Edits to a nanobody against a VbhA domain protein

The target was an antitoxin VbhA domain-containing protein from Cyanophyceae.

Target sequence: MKVEHPNELPITEAEAKELEHLKKTIERAIEDGVITRAEFETIKGSIFRQGIISASQLNREISLYRQLVADKLGTGEIFAEPPQ

Starting nanobody, numbered sequentially along the chain: EVQLVESGGGVVQPGGSLRLSCAASGFTLSSYYMYWYRQAAGIERELIASINSGGETFYVDSVKGRFTISRDNSENTMYLQMNSLRAEDTGLYYCAKSSEPDTLDPYDIGPPIDVWGQGTLVTVSS

The two are predicted to dock like this:
């Protein structure tokens, strides 16, 4: 069997709504220039949520988080609350 | 050269058990975020479980308490123990790996998936 997989299926309307909701959640969390542990855990729970998570959607949500948070932490545009 | 090979699928009755294996080559499995997905006929693959490099796991509610992800680093192999199987668990089961090693950064959720196995079929039928 071929190893190629269809994890690049078109985004559904429900998936687009979930992605937009995640984007707003992240934007709210970093609005003051600091992401807290509680805000991070909320975001993580939204990505690794109950219910159906398609491979395409997981990759979209990981990419969005990295674009909005991880890159900005790396450049110093935002700061993280120190971990425990 | 990077490969994932699933095995251990078969036909079982409801309530039965199976143990799936995901043998990795070309990379060190324990350094990556690793996943199990399943695909029923006619739908996109769905996440069922994951394990990060630190051994932290995630399960979707439909399998939580019935399925257990584990790994054997000396064999470079990940496992899925499936207990109390139901008809709705029928499907093709895939393992997958993240595109980069897991850093365990407290504010990172892991890299996206890039490599999949070819799948192993599980049929639960009365």
């Amino acid at each position: 069997m071929k190893v190629e997989h269809p994890n690049e299926l078109p985004i559904t309307e429900a998936e687009a709504k979930e992605l937009e909701h995640l984007k707003k959640t992240i934007e709210r969390a970093i609005e003051d220039g600091v992401i807290t542990r509680a805000e991070f855990e909320t975001i993580k729970g939204s990505i690794f949520r109950q219910g159906i998570i398609s491979a395409s959607q997981l990759n979209r949500e990981i990419s969005l988080y990295r674009q909005l948070v991880a890159d900005k932490l790396g450049t110093g545009e935002i700061f993280a609350e120190p971990p425990q | 050269e990077v490969q994932l090979v699933e095995s251990g699928g078969g036909v079982v009755q409801p309530g039965g058990s199976l143990r799936l294996s995901c043998a990795a080559s070309g990379f060190t499995l324990s350094s990556y975020y690793m996943y199990w997905y399943r695909q029923a006929a006619g739908i996109e693959r769905e996440l069922i479980a994951s394990i990060n490099s630190g051994g932290e796991t995630f399960y979707v509610d439909s399998v939580k308490g019935r399925f257990t992800i584990s790994r054997d680093n000396s064999e470079n192999t990940m496992y899925l123990q499936m207990n109390s199987l139901r008809a709705e668990d029928t499907g093709l089961y895939y393992c997958a790996k993240s595109s980069e090693p897991d850093t365990l950064d407290p504010y990172d959720i892991g890299p996206p998936i890039d490599v999949w196995g070819q799948g192993t079929l599980v049929t639960v039928s009365s």

All structures and binding outcomes were predicted from modeled interfaces, and none was measured.

Trial 1. Binding after F58Y/G110Y was predicted to be weaker. In the starting binder, Phe58 in CDR2 rested against target Phe48, and Gly110 in CDR3 grazed target Ile62 and Arg66. The variant could not be placed reliably on the target, and neither edit could be blamed alone. The starting sequence remained the working design.

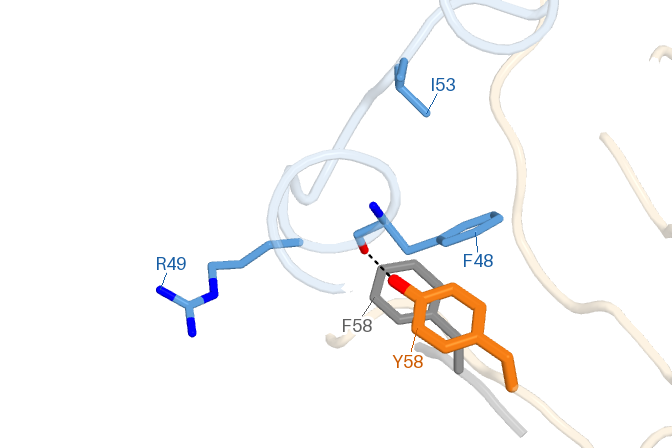
F58Y near target Phe48, Arg49 and Ile53, with the old side chain gray, the new one orange and target residues blue. The close-ups each come from a single predicted structure, whose polar contacts are dashed; the text follows the consensus of the predictions, so the two can differ.

Trial 2. In a word, the prediction for E56A/E100D was worse. Binder Glu56 in CDR2 had brushed target Lys44, while binder Glu100 in CDR3 had formed a salt bridge with target Arg66. Removing one acid and shortening the other may have weakened attraction to these basic residues, but there was no dependable pose to check. Both edits were dropped.

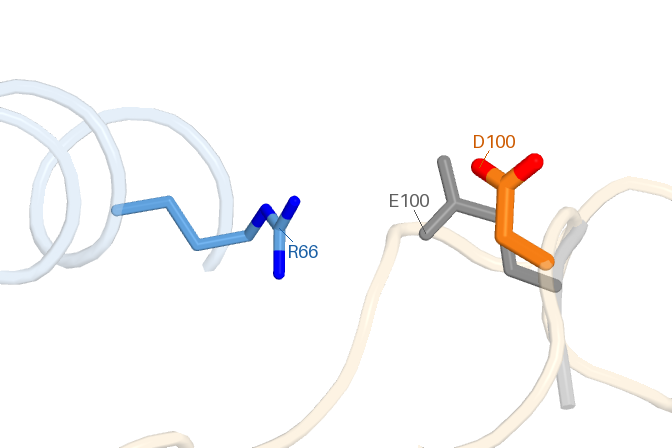
E100D beside target Arg66.

Trial 3. P111Q was flagged as a predicted affinity gain. Binder Pro111 in CDR3 had only skimmed target Ile62 and Arg66, whereas glutamine lay against that arginine and hydrogen-bonded to it. Binder Tyr35 and Ile109 also gained contact with target Phe48, although Ile109 left target Ile62 and binder Glu100 lost its salt bridge. The benefit may have come from the new contacts or from freeing the loop of proline's rigid ring. The edit was kept.

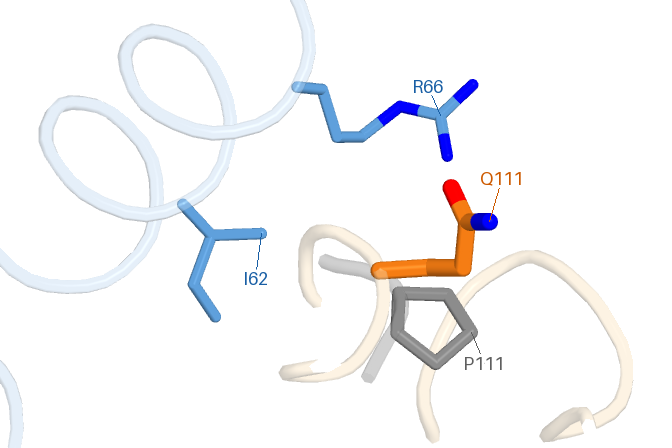
P111Q with target Ile62 and Arg66.

Trial 4. The takeaway for G54D was that predicted binding held steady. Neither glycine nor aspartate at this CDR2 position made lasting contact with the target, so the added charge had no evident partner. The edit was not kept.

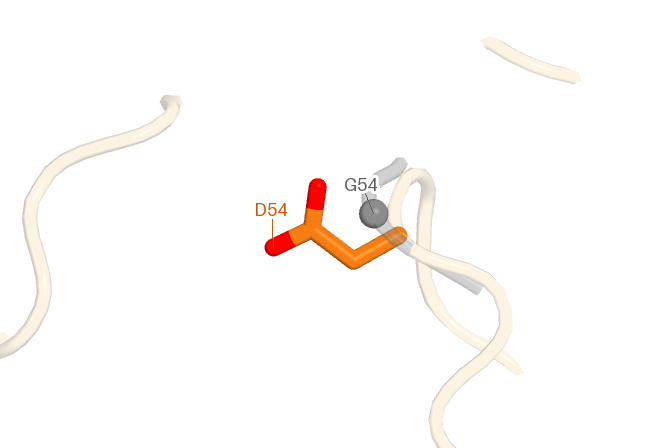
G54D, with no target residue close enough to draw.

Trial 5. P112W/I113T was modeled next, and it appeared to impair binding. In the binder's CDR3, Pro112 had sat against target Asn59 and Ile62, and the Ile113 backbone had hydrogen-bonded to target Asn7 and Asn59. The variant gave no trustworthy pose. Tryptophan may have been too bulky for the proline's site, though its effect could not be separated from threonine's. Both edits were discarded.

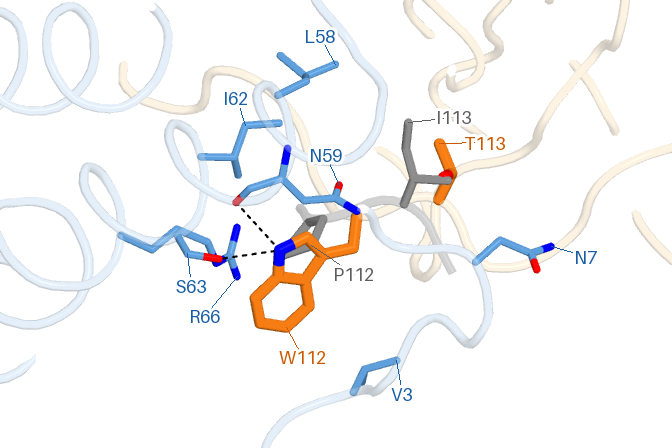
P112W/I113T among target residues including Asn7, Leu58, Asn59 and Ile62.

Trial 6. In the Q111H variant, predicted binding was stronger than in the working design. Histidine, like glutamine, lay against target Arg66 and hydrogen-bonded to it, so the local contacts did not explain the gain. Elsewhere, binder Tyr33 met target Phe48 and the backbone of binder Tyr59 bonded to target Gln50, suggesting a small shift in how the nanobody sat. The edit was carried forward.

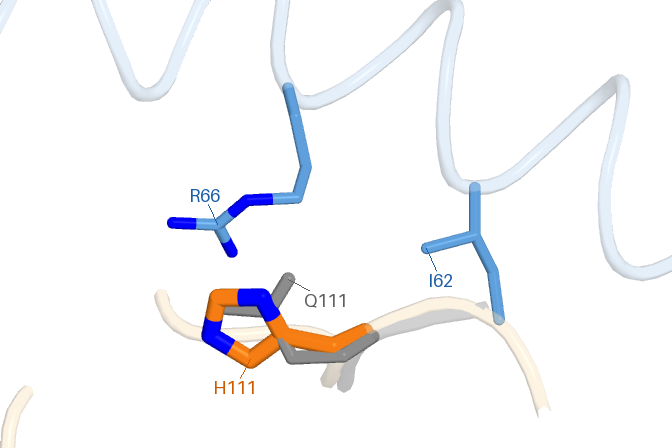
Q111H with target Ile62 and Arg66.

Trial 7. Binding after G54D, now made alongside binder His111, was predicted to be about the same. The position again had no steady target contact with either residue, and the working design kept its glycine.

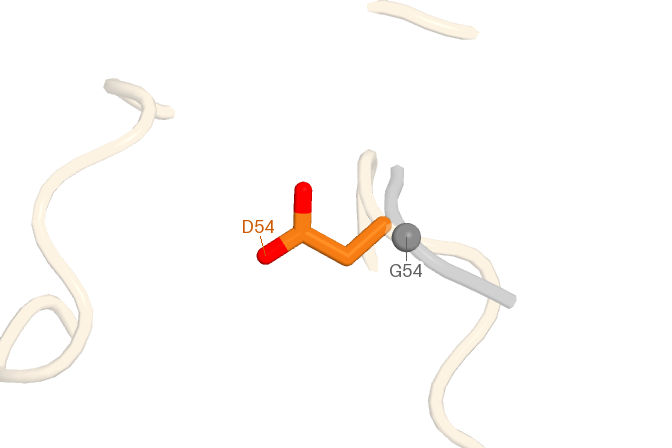
G54D, with no target residue within drawing range.

Trial 8. The computed effect of P106I was, in a word, neutral. Proline and isoleucine at this CDR3 position both made only glancing contact with target Arg37 and Phe40, so the larger hydrophobic group added no real packing. Binder Leu47 lost its contact with target Phe48. The edit was set aside.

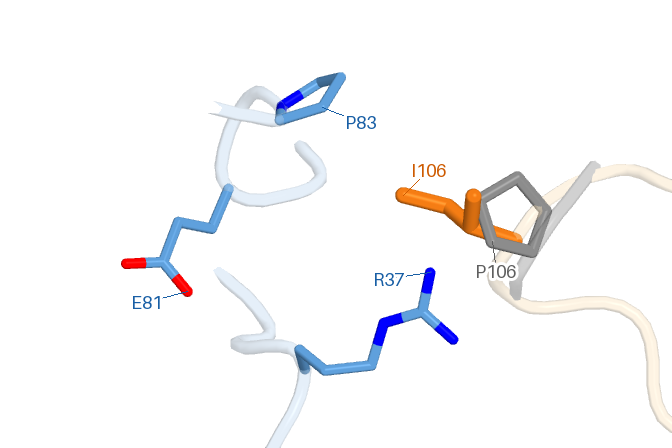
P106I near target Arg37, Glu81 and Pro83.

Trial 9. I113V was flagged as making little difference to predicted affinity. The hydrogen bond to target Asn59 came from the binder's backbone and survived the shorter side chain. Binder framework residues Glu44 and Arg45 gained hydrogen bonds to target Ser56 and Ala55, respectively, while the binder's Tyr33 and Tyr59 contacts from trial 6 disappeared. These shifts may have offset each other. The edit was not kept.

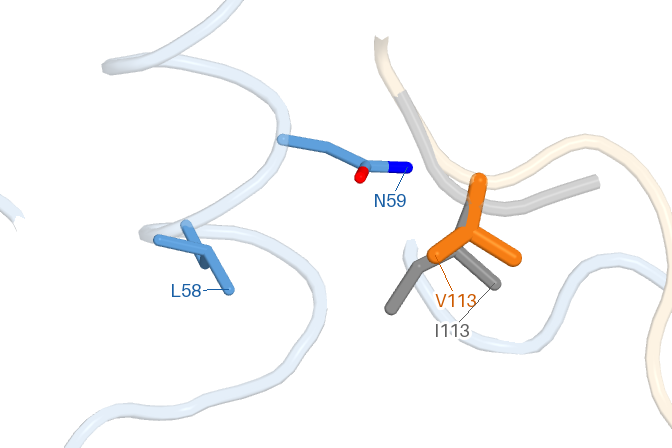
I113V beside target Leu58 and Asn59.

Trial 10. The takeaway for E56L was that predicted binding deteriorated. In the working design, binder Glu56 formed a salt bridge with target Lys44, which leucine scarcely reached. Binder Tyr33 also came away from target Phe48. A nonpolar side chain probably suited the surroundings of this lysine less well than an acidic one. Glutamate stayed.

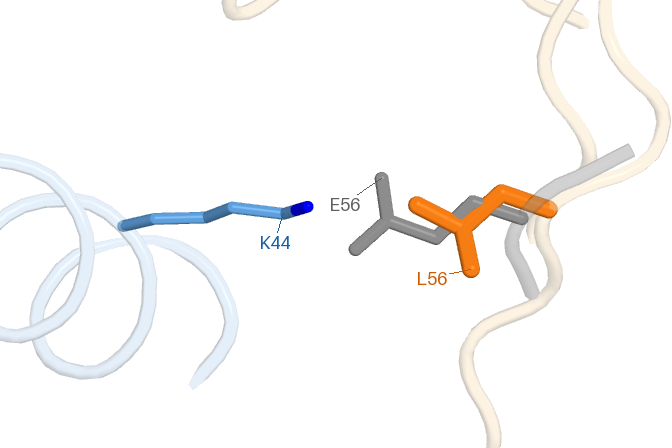
E56L beside target Lys44.

Trial 11. When E56D was modeled, it appeared to leave binding largely unaffected. The shorter aspartate lost the salt bridge to target Lys44 and found no other steady contact. Set beside the leucine result, this suggested that negative charge or polarity here mattered more than the direct bridge. The working design was unchanged.

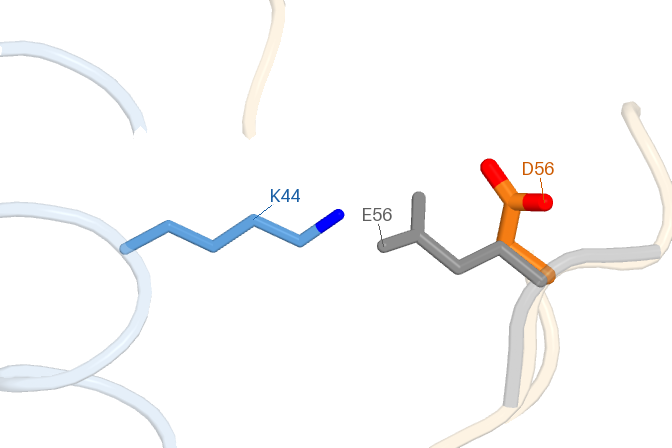
E56D beside target Lys44.

Trial 12. In the I109F/H111G variant, predicted binding was stronger than in the working design. Binder Ile109 in CDR3 had nestled among target Phe40, Lys44, Ile47, Phe48 and Tyr65, and phenylalanine extended those contacts to target Ile43 and Ile62. Glycine gave up the histidine's hydrogen bond and packing with target Arg66, and binder Asp108 and Gly110 also lost their bonds to that arginine. Binder Glu56 settled against target Lys44, close to the like charge of target Glu41. Fuller hydrophobic packing or a more flexible loop could have outweighed the losses, but the trial did not separate the two. Both edits were kept.

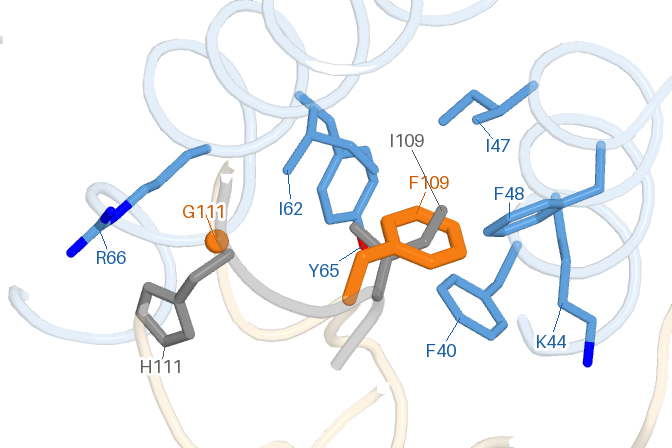
I109F/H111G with target Phe40, Lys44, Ile47, Phe48, Ile62, Tyr65 and Arg66.

Trial 13. Binding after D105N was computed to be about the same. Binder Asp105 in CDR3 had lightly touched target Leu73, and asparagine only brushed that residue and target Ala70. Binder Tyr107 lost its hydrogen bond to the backbone of target Glu81. Simply removing the charge beside this nonpolar patch seemed to offer little, and the edit was dropped.

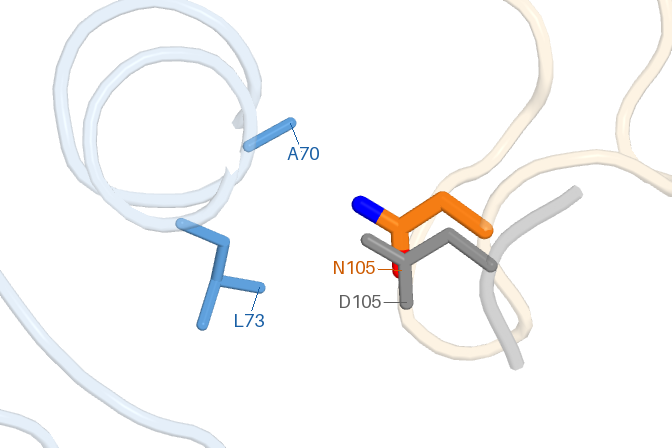
D105N near target Ala70 and Leu73.

Trial 14. In a word, the prediction for D105F/F109I was better. Binder Phe105 lay against target Ala70 and Leu73, a helical surface that aspartate had hardly reached. Restoring binder Ile109 gave up contact with target Ile43, Ile47 and Phe48. Binder Pro106 met target Ala80, the binder's Gly110 backbone regained its hydrogen bond to target Arg66, and binder Glu56 lost its packing against target Lys44. Covering the nonpolar patch with an aromatic ring was a plausible source of the gain, though neither edit was tested alone. Both were carried forward.

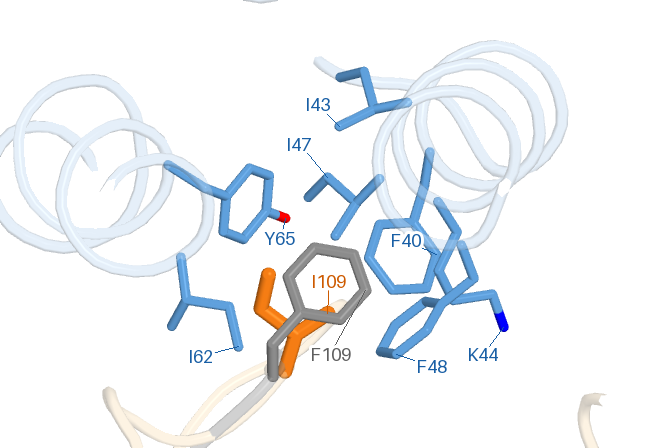
F109I among target Phe40, Ile43, Lys44, Ile47, Phe48, Ile62 and Tyr65.

Trial 15. G110Q was flagged for a large predicted loss of affinity. Binder Gly110 had hydrogen-bonded through its backbone to target Arg66, and with glutamine no reliable binding pose emerged. The loop may need glycine's small size or its unusual backbone angles here. That reading also fit trial 1, which had put tyrosine at this position. The edit was rejected.

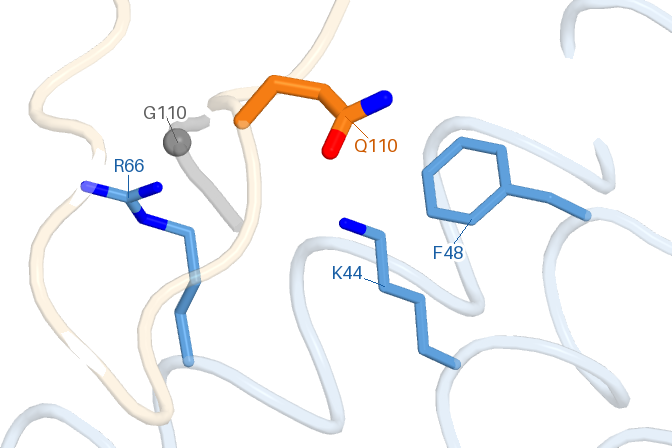
G110Q near target Lys44, Phe48 and Arg66.

Trial 16. The takeaway for E56D/Y107F was that modeled binding held steady. This time binder Asp56 kept the salt bridge to target Lys44, and it avoided the close approach to target Glu41. Binder Phe107 in CDR3 lost tyrosine's hydrogen bond to the target Arg37 backbone. It still lay against target Ile35, Thr36, Arg37, Phe40 and Ala80, and kept its own backbone bond to target Tyr65. The ring thus seemed more important than the hydroxyl, unless the two edits had compensated for each other. Neither was kept.

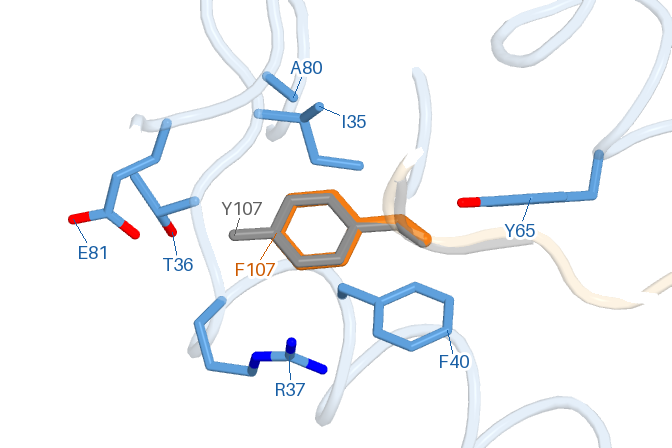
Y107F among target Ile35, Thr36, Arg37, Phe40, Tyr65, Ala80 and Glu81.

Trial 17. F58W/I113G was modeled and appeared to impair binding. Binder Trp58 retained phenylalanine's contacts with target Phe48 and Arg49, reached target Ile53 and hydrogen-bonded to the target Phe48 backbone. Binder Gly113 kept the backbone bond to target Asn59 but lost isoleucine's contact with target Leu58, and binder Tyr37 parted from target Ser54. Lost packing, a looser loop or the bulk of tryptophan could each have outweighed the added contacts. Both edits were dropped.

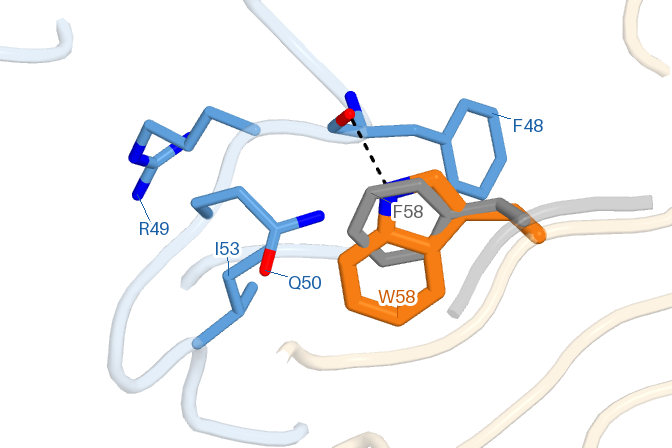
F58W with target Phe48, Arg49, Gln50 and Ile53.

The best design overall came from trial 14 and was predicted to bind far better than the starting nanobody. Its net edits were D105F/P111G, since binder position 109 had returned to isoleucine.

Final sequence: EVQLVESGGGVVQPGGSLRLSCAASGFTLSSYYMYWYRQAAGIERELIASINSGGETFYVDSVKGRFTISRDNSENTMYLQMNSLRAEDTGLYYCAKSSEPDTLFPYDIGGPIDVWGQGTLVTVSS

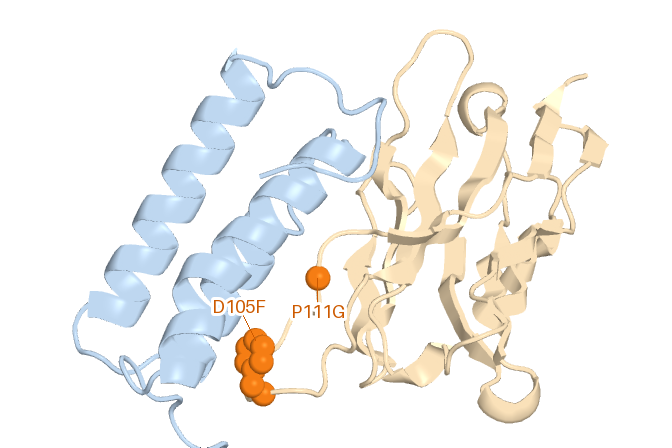
The whole final complex, with the target pale blue, the binder pale orange and side chains that differ from the start as orange spheres.

For this target, the predictions favored a CDR3 that laid hydrophobic side chains against the target's helices and nearby loops. Binder Phe105 covered target Ala70 and Leu73, an aromatic ring at binder position 107 sat by target Arg37 and Phe40, and isoleucine or phenylalanine at 109 met target Phe40, Ile62 and Tyr65. Glycine was favored at binder position 110. At 111, glutamine and histidine improved on proline, and the best design carried glycine, so a side-chain bond from there to target Arg66 appeared dispensable. Binder Pro112 and the backbone of 113, with either isoleucine or valine, engaged target Asn59.

Outside CDR3, the favored design surrounded target Phe48 with binder Tyr33, Tyr35, Leu47 and Phe58, and either acidic residue served at binder position 56 near target Lys44. Binder framework residues Tyr37, Glu44, Glu46, Leu47, Asp61 and Trp116 lined the target stretch from Gln50 to Ala55, although none was edited.

The predictions argued most strongly against replacing binder Gly110, and also against a nonpolar residue at 56. Larger aromatics at binder positions 58 and 112, aspartate at 100, and threonine or glycine at 113 appeared only in losing pairs, so the case against each was less certain.